# Tuning a nanobody against a Limosilactobacillus head-tail connector protein

Target sequence: MADEQQISTEDMLDYLNLDETPENKAVVDVTLKASQSWLQSAINENLSASVLNADDDYITAVKALASAMFYDRTLANGVPLGVKMLITILQGRYDKWPNNQNIKDSDTKPTNSKM

Starting nanobody sequence: QVQLVESGGGLVQAGGSLRLSCAASGRTGFLAALGWFRQAQGKEREFVATIITLSDRTYYTNSVKGRFTISRDDATNTVYLQMNSLKPEDTAIYYCAAITFSGSPTVRTPSNYQYWGQGTQVTVSS

Here is the predicted structure of the unmutated complex.
Amino acid sequence: MADEQQISTEDMLDYLNLDETPENKAVVDVTLKASQSWLQSAINENLSASVLNADDDYITAVKALASAMFYDRTLANGVPLGVKMLITILQGRYDKWPNNQNIKDSDTKPTNSKM
Amino acid sequence: QVQLVESGGGLVQAGGSLRLSCAASGRTGFLAALGWFRQAQGKEREFVATIITLSDRTYYTNSVKGRFTISRDDATNTVYLQMNSLKPEDTAIYYCAAITFSGSPTVRTPSNYQYWGQGTQVTVSS
Repeated sequence: MADEQQISTEDMLDYLNLDETPENKAVVDVTLKASQSWLQSAINENLSASVLNADDDYITAVKALASAMFYDRTLANGVPLGVKMLITILQGRYDKWPNNQNIKDSDTKPTNSKM
Repeated sequence: QVQLVESGGGLVQAGGSLRLSCAASGRTGFLAALGWFRQAQGKEREFVATIITLSDRTYYTNSVKGRFTISRDDATNTVYLQMNSLKPEDTAIYYCAAITFSGSPTVRTPSNYQYWGQGTQVTVSS
């Protein structure tokens, strides 16, 4: 398995500069899981966790969305612009994964003509 | 706290087109997915199409791919279903539905949807 950058609840608490209390851990765990899951659906539901967690842009988007959800639990002020920009990049990168493997991170497909 | 109102249903001949609208009001900023389901008489409610609000990425049931297009106007929180090449088997009550960011991203499953409209009838005659 390639190196997988996965954000732990503890990493996210440190990122937010929060004490590791049971209350903070519970809220961060929920927002982190929600952020990961909805970003996957927003990018491409067919992506595996290992592919996404190896992508620095995805990890950055997860942190930013989870931060927004932590401080604005219903996203009443909308999704941050930086998150939307990263989603656009990620959609372009993974648009046809795994049905079309012309993404440069993978060269397991022999030719574009068989995609 | 979120209200969904469908419009645009009606009677249309086979091969024809209709455009359904779903206006979302209330606390719409936390909606993560907006979708369309349909229920034919005597059948269970089935998934038609969903759009993810983070990205406008769309998902469709196979029987409508290439004929139906879901889209969203971000500014007005209105979701549309453009239905082309309609067939008698598309006859159903069409429901707009929504999932919040606290809900499951398994968008094809009706029980994951927290908010529902009252439905609009689409009837396709031969």

The site on the connector protein includes a helical stretch from Ser37 to Ile43, the helical residues Met69, Ile87 and Gln91, and loop residues such as Glu45, Thr74, Leu75 and Asp95. The nanobody meets it with all three binding loops, CDR1, CDR2 and CDR3. Numbering is sequential along each chain.

All structures and binding effects here are computed, and none has been checked by experiment. Each mutant is made from the best design so far, the incumbent, and compared with it.

## 1. Ser55→Pro

Q: Would ordering Ser55→Pro in CDR2 give me a better binder?

A: No, it is predicted to be worse. The binder's serine hydrogen-bonds to the backbone of target Ala42. Proline has no hydroxyl to do this, and its new packing against target Lys84 and Ile87 apparently does not compensate.

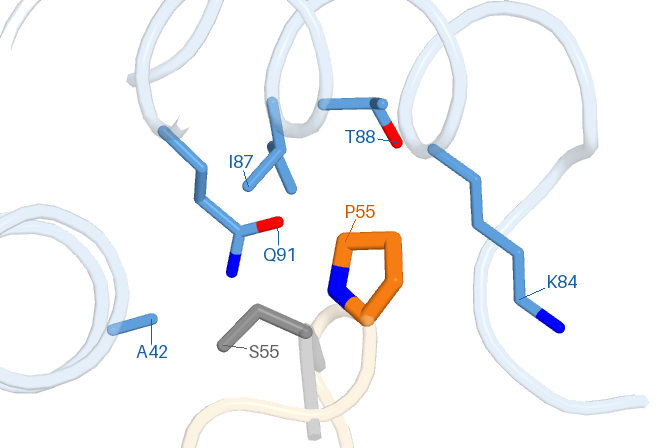
Ser55→Pro beside target Ala42, Lys84, Ile87 and Gln91, with the old side chain gray, the new one orange and target residues blue. The close-ups each come from a single predicted structure, whose polar contacts are dashed; a bond that most other predictions lack is treated as absent in the text.

## 2. Phe101→Asp

Q: Where does Phe101→Asp in CDR3 belong: stronger, weaker or unchanged?

A: Much weaker, by prediction. The ring rests against target Trp38, Met69 and Leu75. Aspartate forms a salt bridge with target Arg73 but packs only against Met69, and the pose shifts. A charge pair seems a poor trade for covering this hydrophobic patch.

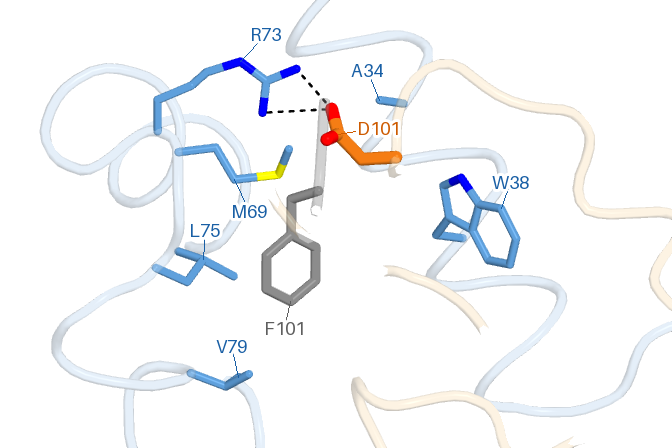
Phe101→Asp with target Trp38, Met69, Arg73 and Leu75.

## 3. Ala32→Tyr

Q: How does Ala32→Tyr in CDR1 rate as a change?

A: Very harmful to predicted binding. Alanine's methyl sits against target Trp38, and with tyrosine the binder cannot be reliably placed. Crowding is a plausible cause, though there are no dependable contacts to confirm it.

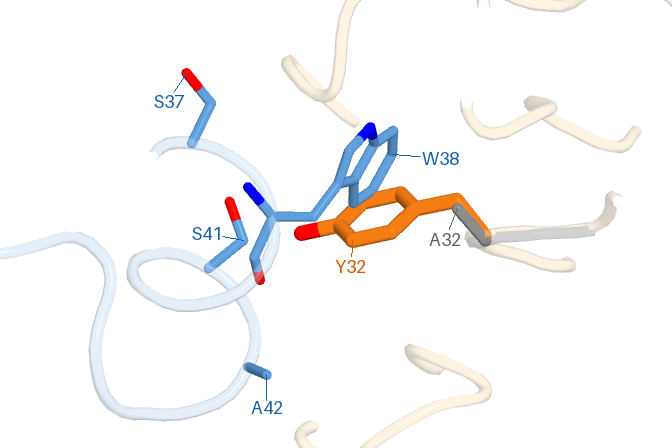
Ala32→Tyr laid onto the earlier design's pose, with target Ser37, Trp38, Ser41 and Ala42.

## 4. Ile52→Phe

Q: Would Ile52→Phe in CDR2 strengthen the grip?

A: No, the modeled grip weakens. Phenylalanine keeps isoleucine's contacts with target Ser41 and Ala42 and adds Trp38, but binder Arg57 loses packing and its salt bridge to target Asp95. The larger ring may disturb its own loop.

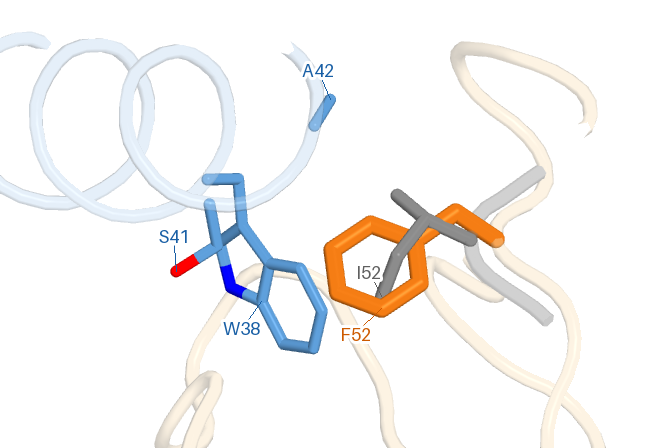
Ile52→Phe with target Trp38, Ser41 and Ala42.

## 5. Phe101→Leu

Q: Would Phe101→Leu give me a better binder than I have now?

A: No, a far worse one is predicted. Leucine still touches target Trp38 and Leu75 but loses Met69, and the salt bridge from binder Arg57 goes too. Hydrophobic character alone appears insufficient here.

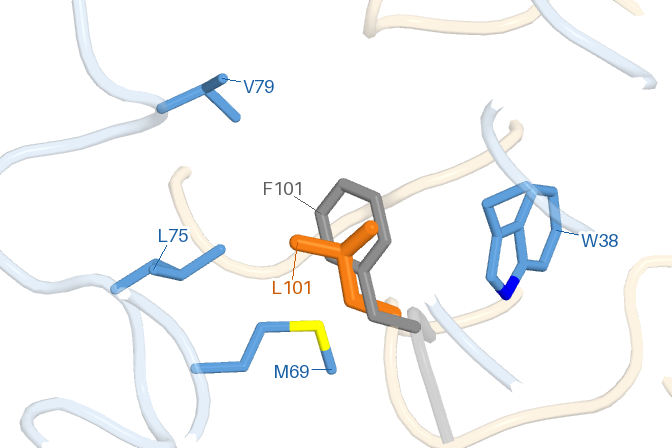
Phe101→Leu with target Trp38, Met69 and Leu75.

## 6. Phe101→Tyr

Q: Is the Phe101→Tyr mutant stronger, weaker or no different?

A: Weaker, as modeled. Tyrosine preserves the packing against target Trp38, Met69 and Leu75, so the contacts do not readily explain the result. Its hydroxyl may be costly to bury in nonpolar surroundings.

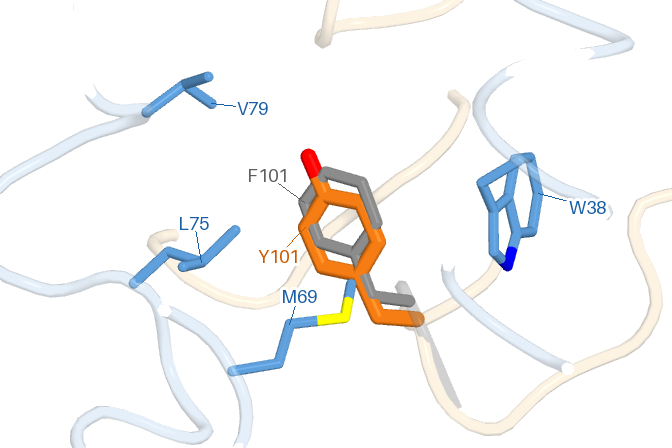
Phe101→Tyr with target Trp38, Met69, Leu75 and Val79.

## 7. Ile99→Glu

Q: What rating does Ile99→Glu in CDR3 earn?

A: Harmful, according to the prediction. Both side chains touch target Trp38, but glutamate brings a charge that prefers water and finds no salt-bridge partner, which probably makes it the poorer neighbor for the ring.

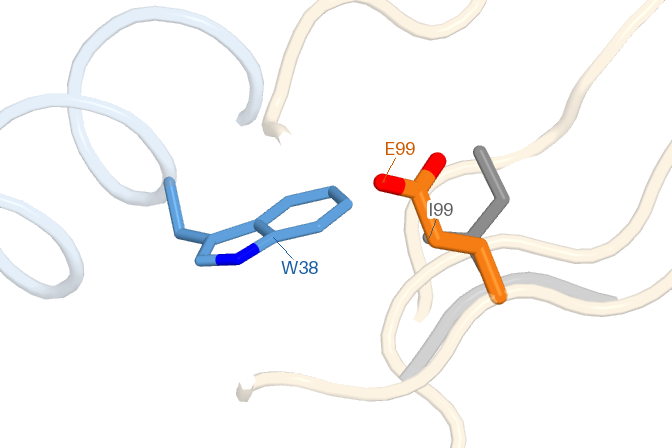
Ile99→Glu with target Trp38.

## 8. Phe30→Glu

Q: Would Phe30→Glu in CDR1 tighten the binder's hold?

A: Yes, predicted binding strengthens, and this mutant becomes the incumbent. Glutamate lies against target Thr74 as phenylalanine does, while binder Tyr59 gains packing against target Ser41. A polar side chain may better suit the threonine's loop, though the contacts say little about why.

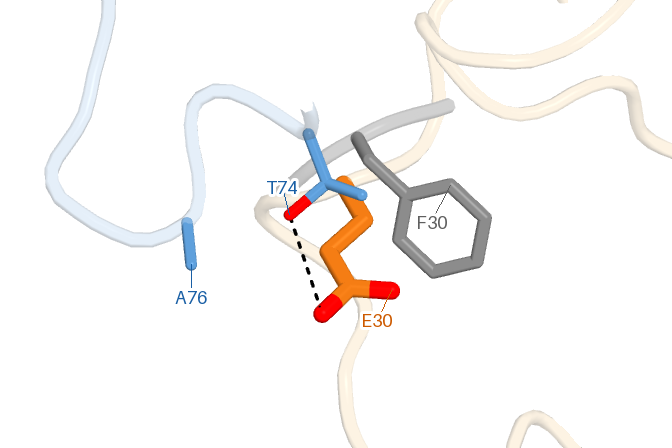
Phe30→Glu with target Thr74 and Ala76.

## 9. Phe101→Ile

Q: Would ordering Phe101→Ile improve on the incumbent?

A: No, a worse binder is expected. In this incumbent the ring reaches target Trp38, Met69, Thr74, Leu75 and Val79. Isoleucine retains only Trp38 and Met69 and loses a backbone hydrogen bond to target Arg73, suggesting that it cannot span the patch.

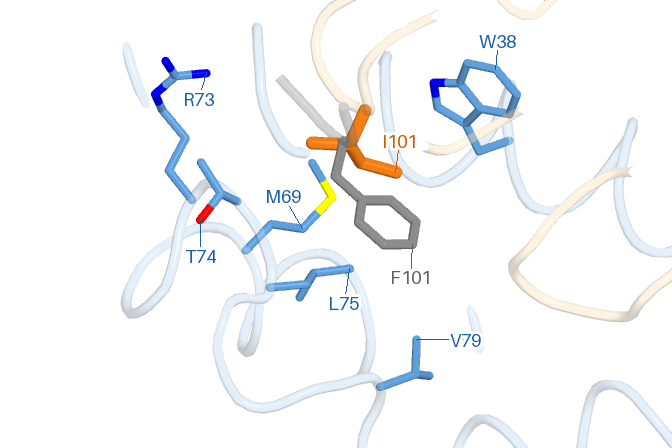
Phe101→Ile with target Trp38, Met69, Arg73, Thr74, Leu75 and Val79.

## 10. Ser55→Ala

Q: Which bin fits Ser55→Ala: stronger, weaker or unchanged?

A: Weaker, by prediction. Removing the hydroxyl removes this residue's hydrogen bond to target Ala42, and alanine leans against target Ile87 instead. As with proline, nonpolar contact seems an inadequate replacement.

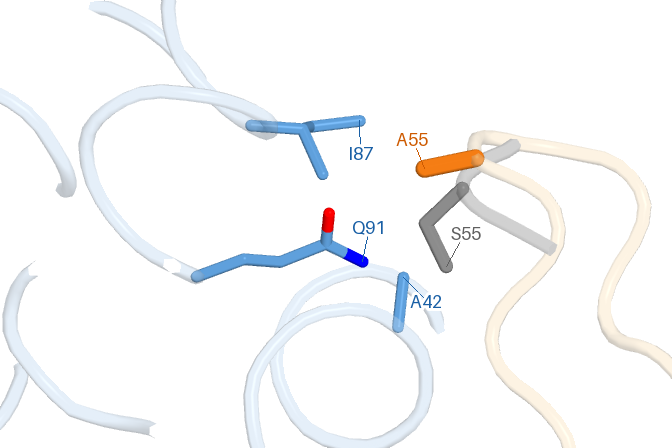
Ser55→Ala with target Ala42, Ile87 and Gln91.

## 11. Thr100→Asp

Q: How does Thr100→Asp in CDR3 rate?

A: Beneficial, as computed, so it joins Phe30→Glu in the incumbent. Threonine only grazes target Trp38, and aspartate only grazes target Trp38 and Thr74. These contacts do not explain the gain, which might come from loop shape or longer-range electrostatics.

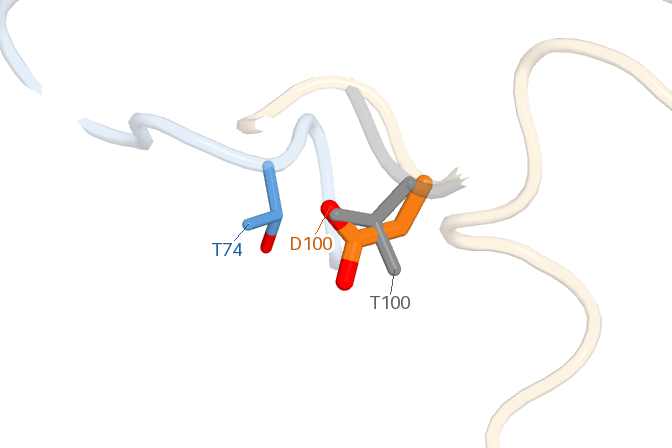
Thr100→Asp with target Thr74.

## 12. Phe101→Asn

Q: Would Phe101→Asn make the binder grip more firmly?

A: No, the predicted grip weakens sharply. Asparagine makes a backbone hydrogen bond to target Trp38 and still touches Met69, but gives up packing against Trp38, Thr74 and Leu75. A small polar amide probably leaves the patch poorly covered.

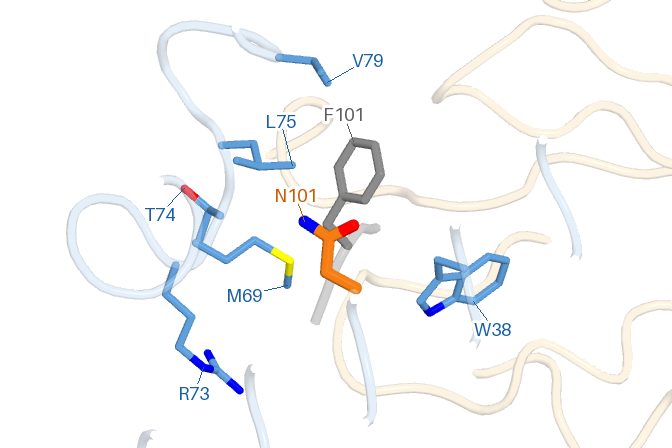
Phe101→Asn with target Trp38, Met69, Thr74 and Leu75.

## 13. Ser55→Asn

Q: Would I get a better binder by ordering Ser55→Asn?

A: No, it is predicted to be far worse. Asparagine keeps the hydrogen bond to target Ala42 and adds one to Gln91, while binder Arg57 loses contact with target Asn44. That hardly explains so large a drop, though the bigger side chain may fit only with strain.

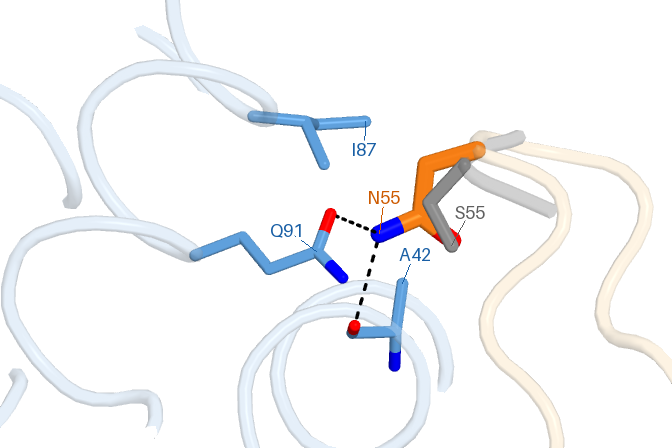
Ser55→Asn with target Ala42, Ile87 and Gln91.

## 14. Ala32→Val

Q: Does Ala32→Val sort as stronger, weaker or unchanged?

A: Much weaker, as modeled. Valine still touches target Trp38, but binder Glu30 loses the hydrogen bond to target Thr74 and the contact with Ala76 that it has in the incumbent. As with tyrosine, added bulk may displace CDR1.

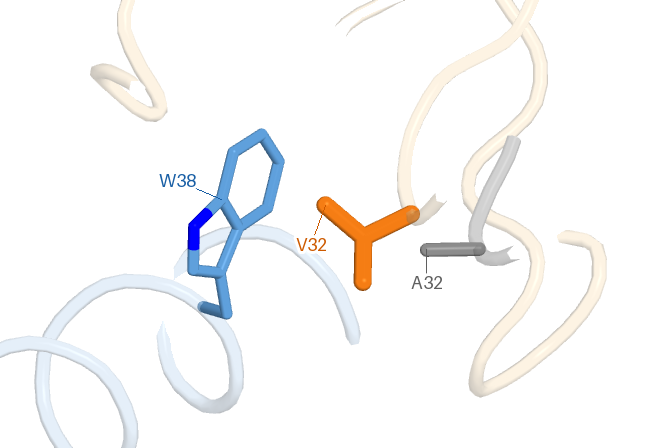
Ala32→Val with target Trp38.

## 15. Ile52→Pro

Q: How should Ile52→Pro be rated?

A: Very harmful to computed binding. Isoleucine's packing against target Ser41 and Ala42 disappears, and proline finds no lasting contact. Binder Ser55 also loses its hydrogen bond to target Ala42, so proline's constrained backbone may be reshaping CDR2.

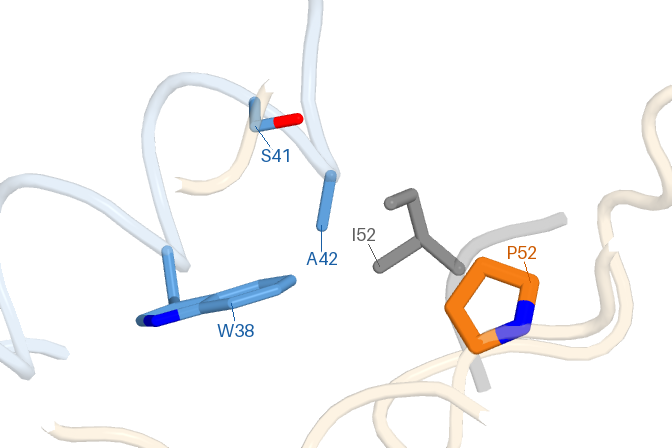
Ile52→Pro with target Trp38, Ser41 and Ala42.

## 16. Ile52→Val

Q: Would Ile52→Val strengthen the hold on the target?

A: No, predicted binding stays about level, and the incumbent keeps Ile52. Valine maintains contact with target Ser41 and Ala42 and also touches Trp38. A similar branched, nonpolar side chain apparently does the same job.

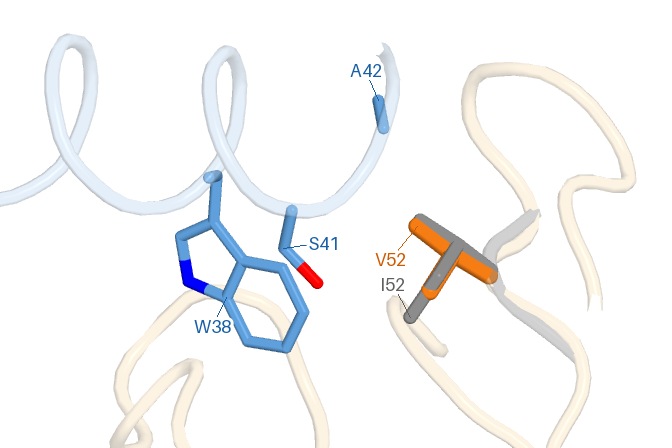
Ile52→Val with target Trp38, Ser41 and Ala42.

## 17. Ala32→Gly

Q: Would ordering Ala32→Gly give me a better binder?

A: Yes, a better one is predicted, and it becomes the incumbent. Glycine only brushes target Trp38, where alanine packs against it. Binder Pro105 gains contact with target Ser41, while binder Val107 leaves Trp38. Removing the methyl may let the loops settle more comfortably around the tryptophan.

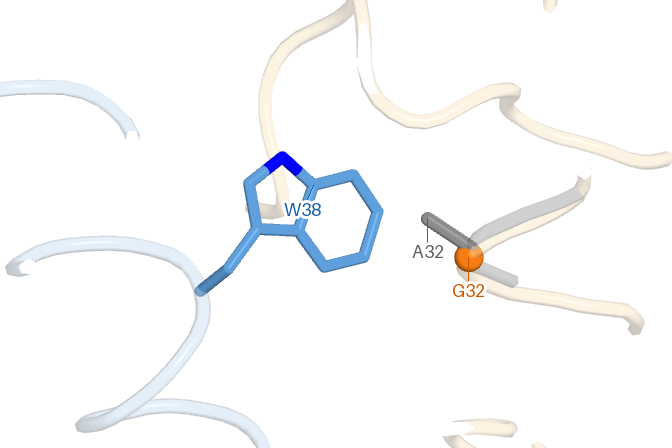
Ala32→Gly with target Trp38.

## The final design

The best design carries Phe30→Glu/Ala32→Gly/Thr100→Asp. It is predicted to bind far better than the starting nanobody, and its interface is modeled with confidence.

Final sequence: QVQLVESGGGLVQAGGSLRLSCAASGRTGELGALGWFRQAQGKEREFVATIITLSDRTYYTNSVKGRFTISRDDATNTVYLQMNSLKPEDTAIYYCAAIDFSGSPTVRTPSNYQYWGQGTQVTVSS

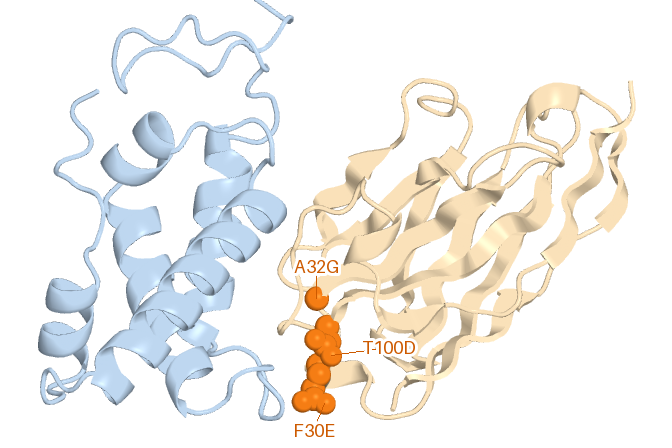
The whole final complex, with the target pale blue, the binder pale orange and the side chains that differ from the start as orange spheres.

## What this target wants

The predictions favor a binder that surrounds target Trp38 without crowding it. In CDR3, Phe101 covers that tryptophan along with target Met69 and Leu75, and it outperforms every replacement tried, even tyrosine. Binder position 99 prefers isoleucine to glutamate. Position 32 does best with glycine, tolerates alanine and fares badly with valine or tyrosine.

In CDR2, the models favor isoleucine or valine at position 52 and serine at 55, whose small hydroxyl reaches the backbone of target Ala42. Proline and the larger side chains tried are disfavored at both. Binder Arg57 and Arg108 form salt bridges with target Asp95 and Glu45 respectively, and binder Tyr59 hydrogen-bonds to the target backbone, although no mutant tests these directly.

Near target Thr74, the predictions favor glutamate at binder position 30 and aspartate at 100. That preference is local, since the acidic residues tried at 99 and 101, beside target Trp38, weaken predicted binding.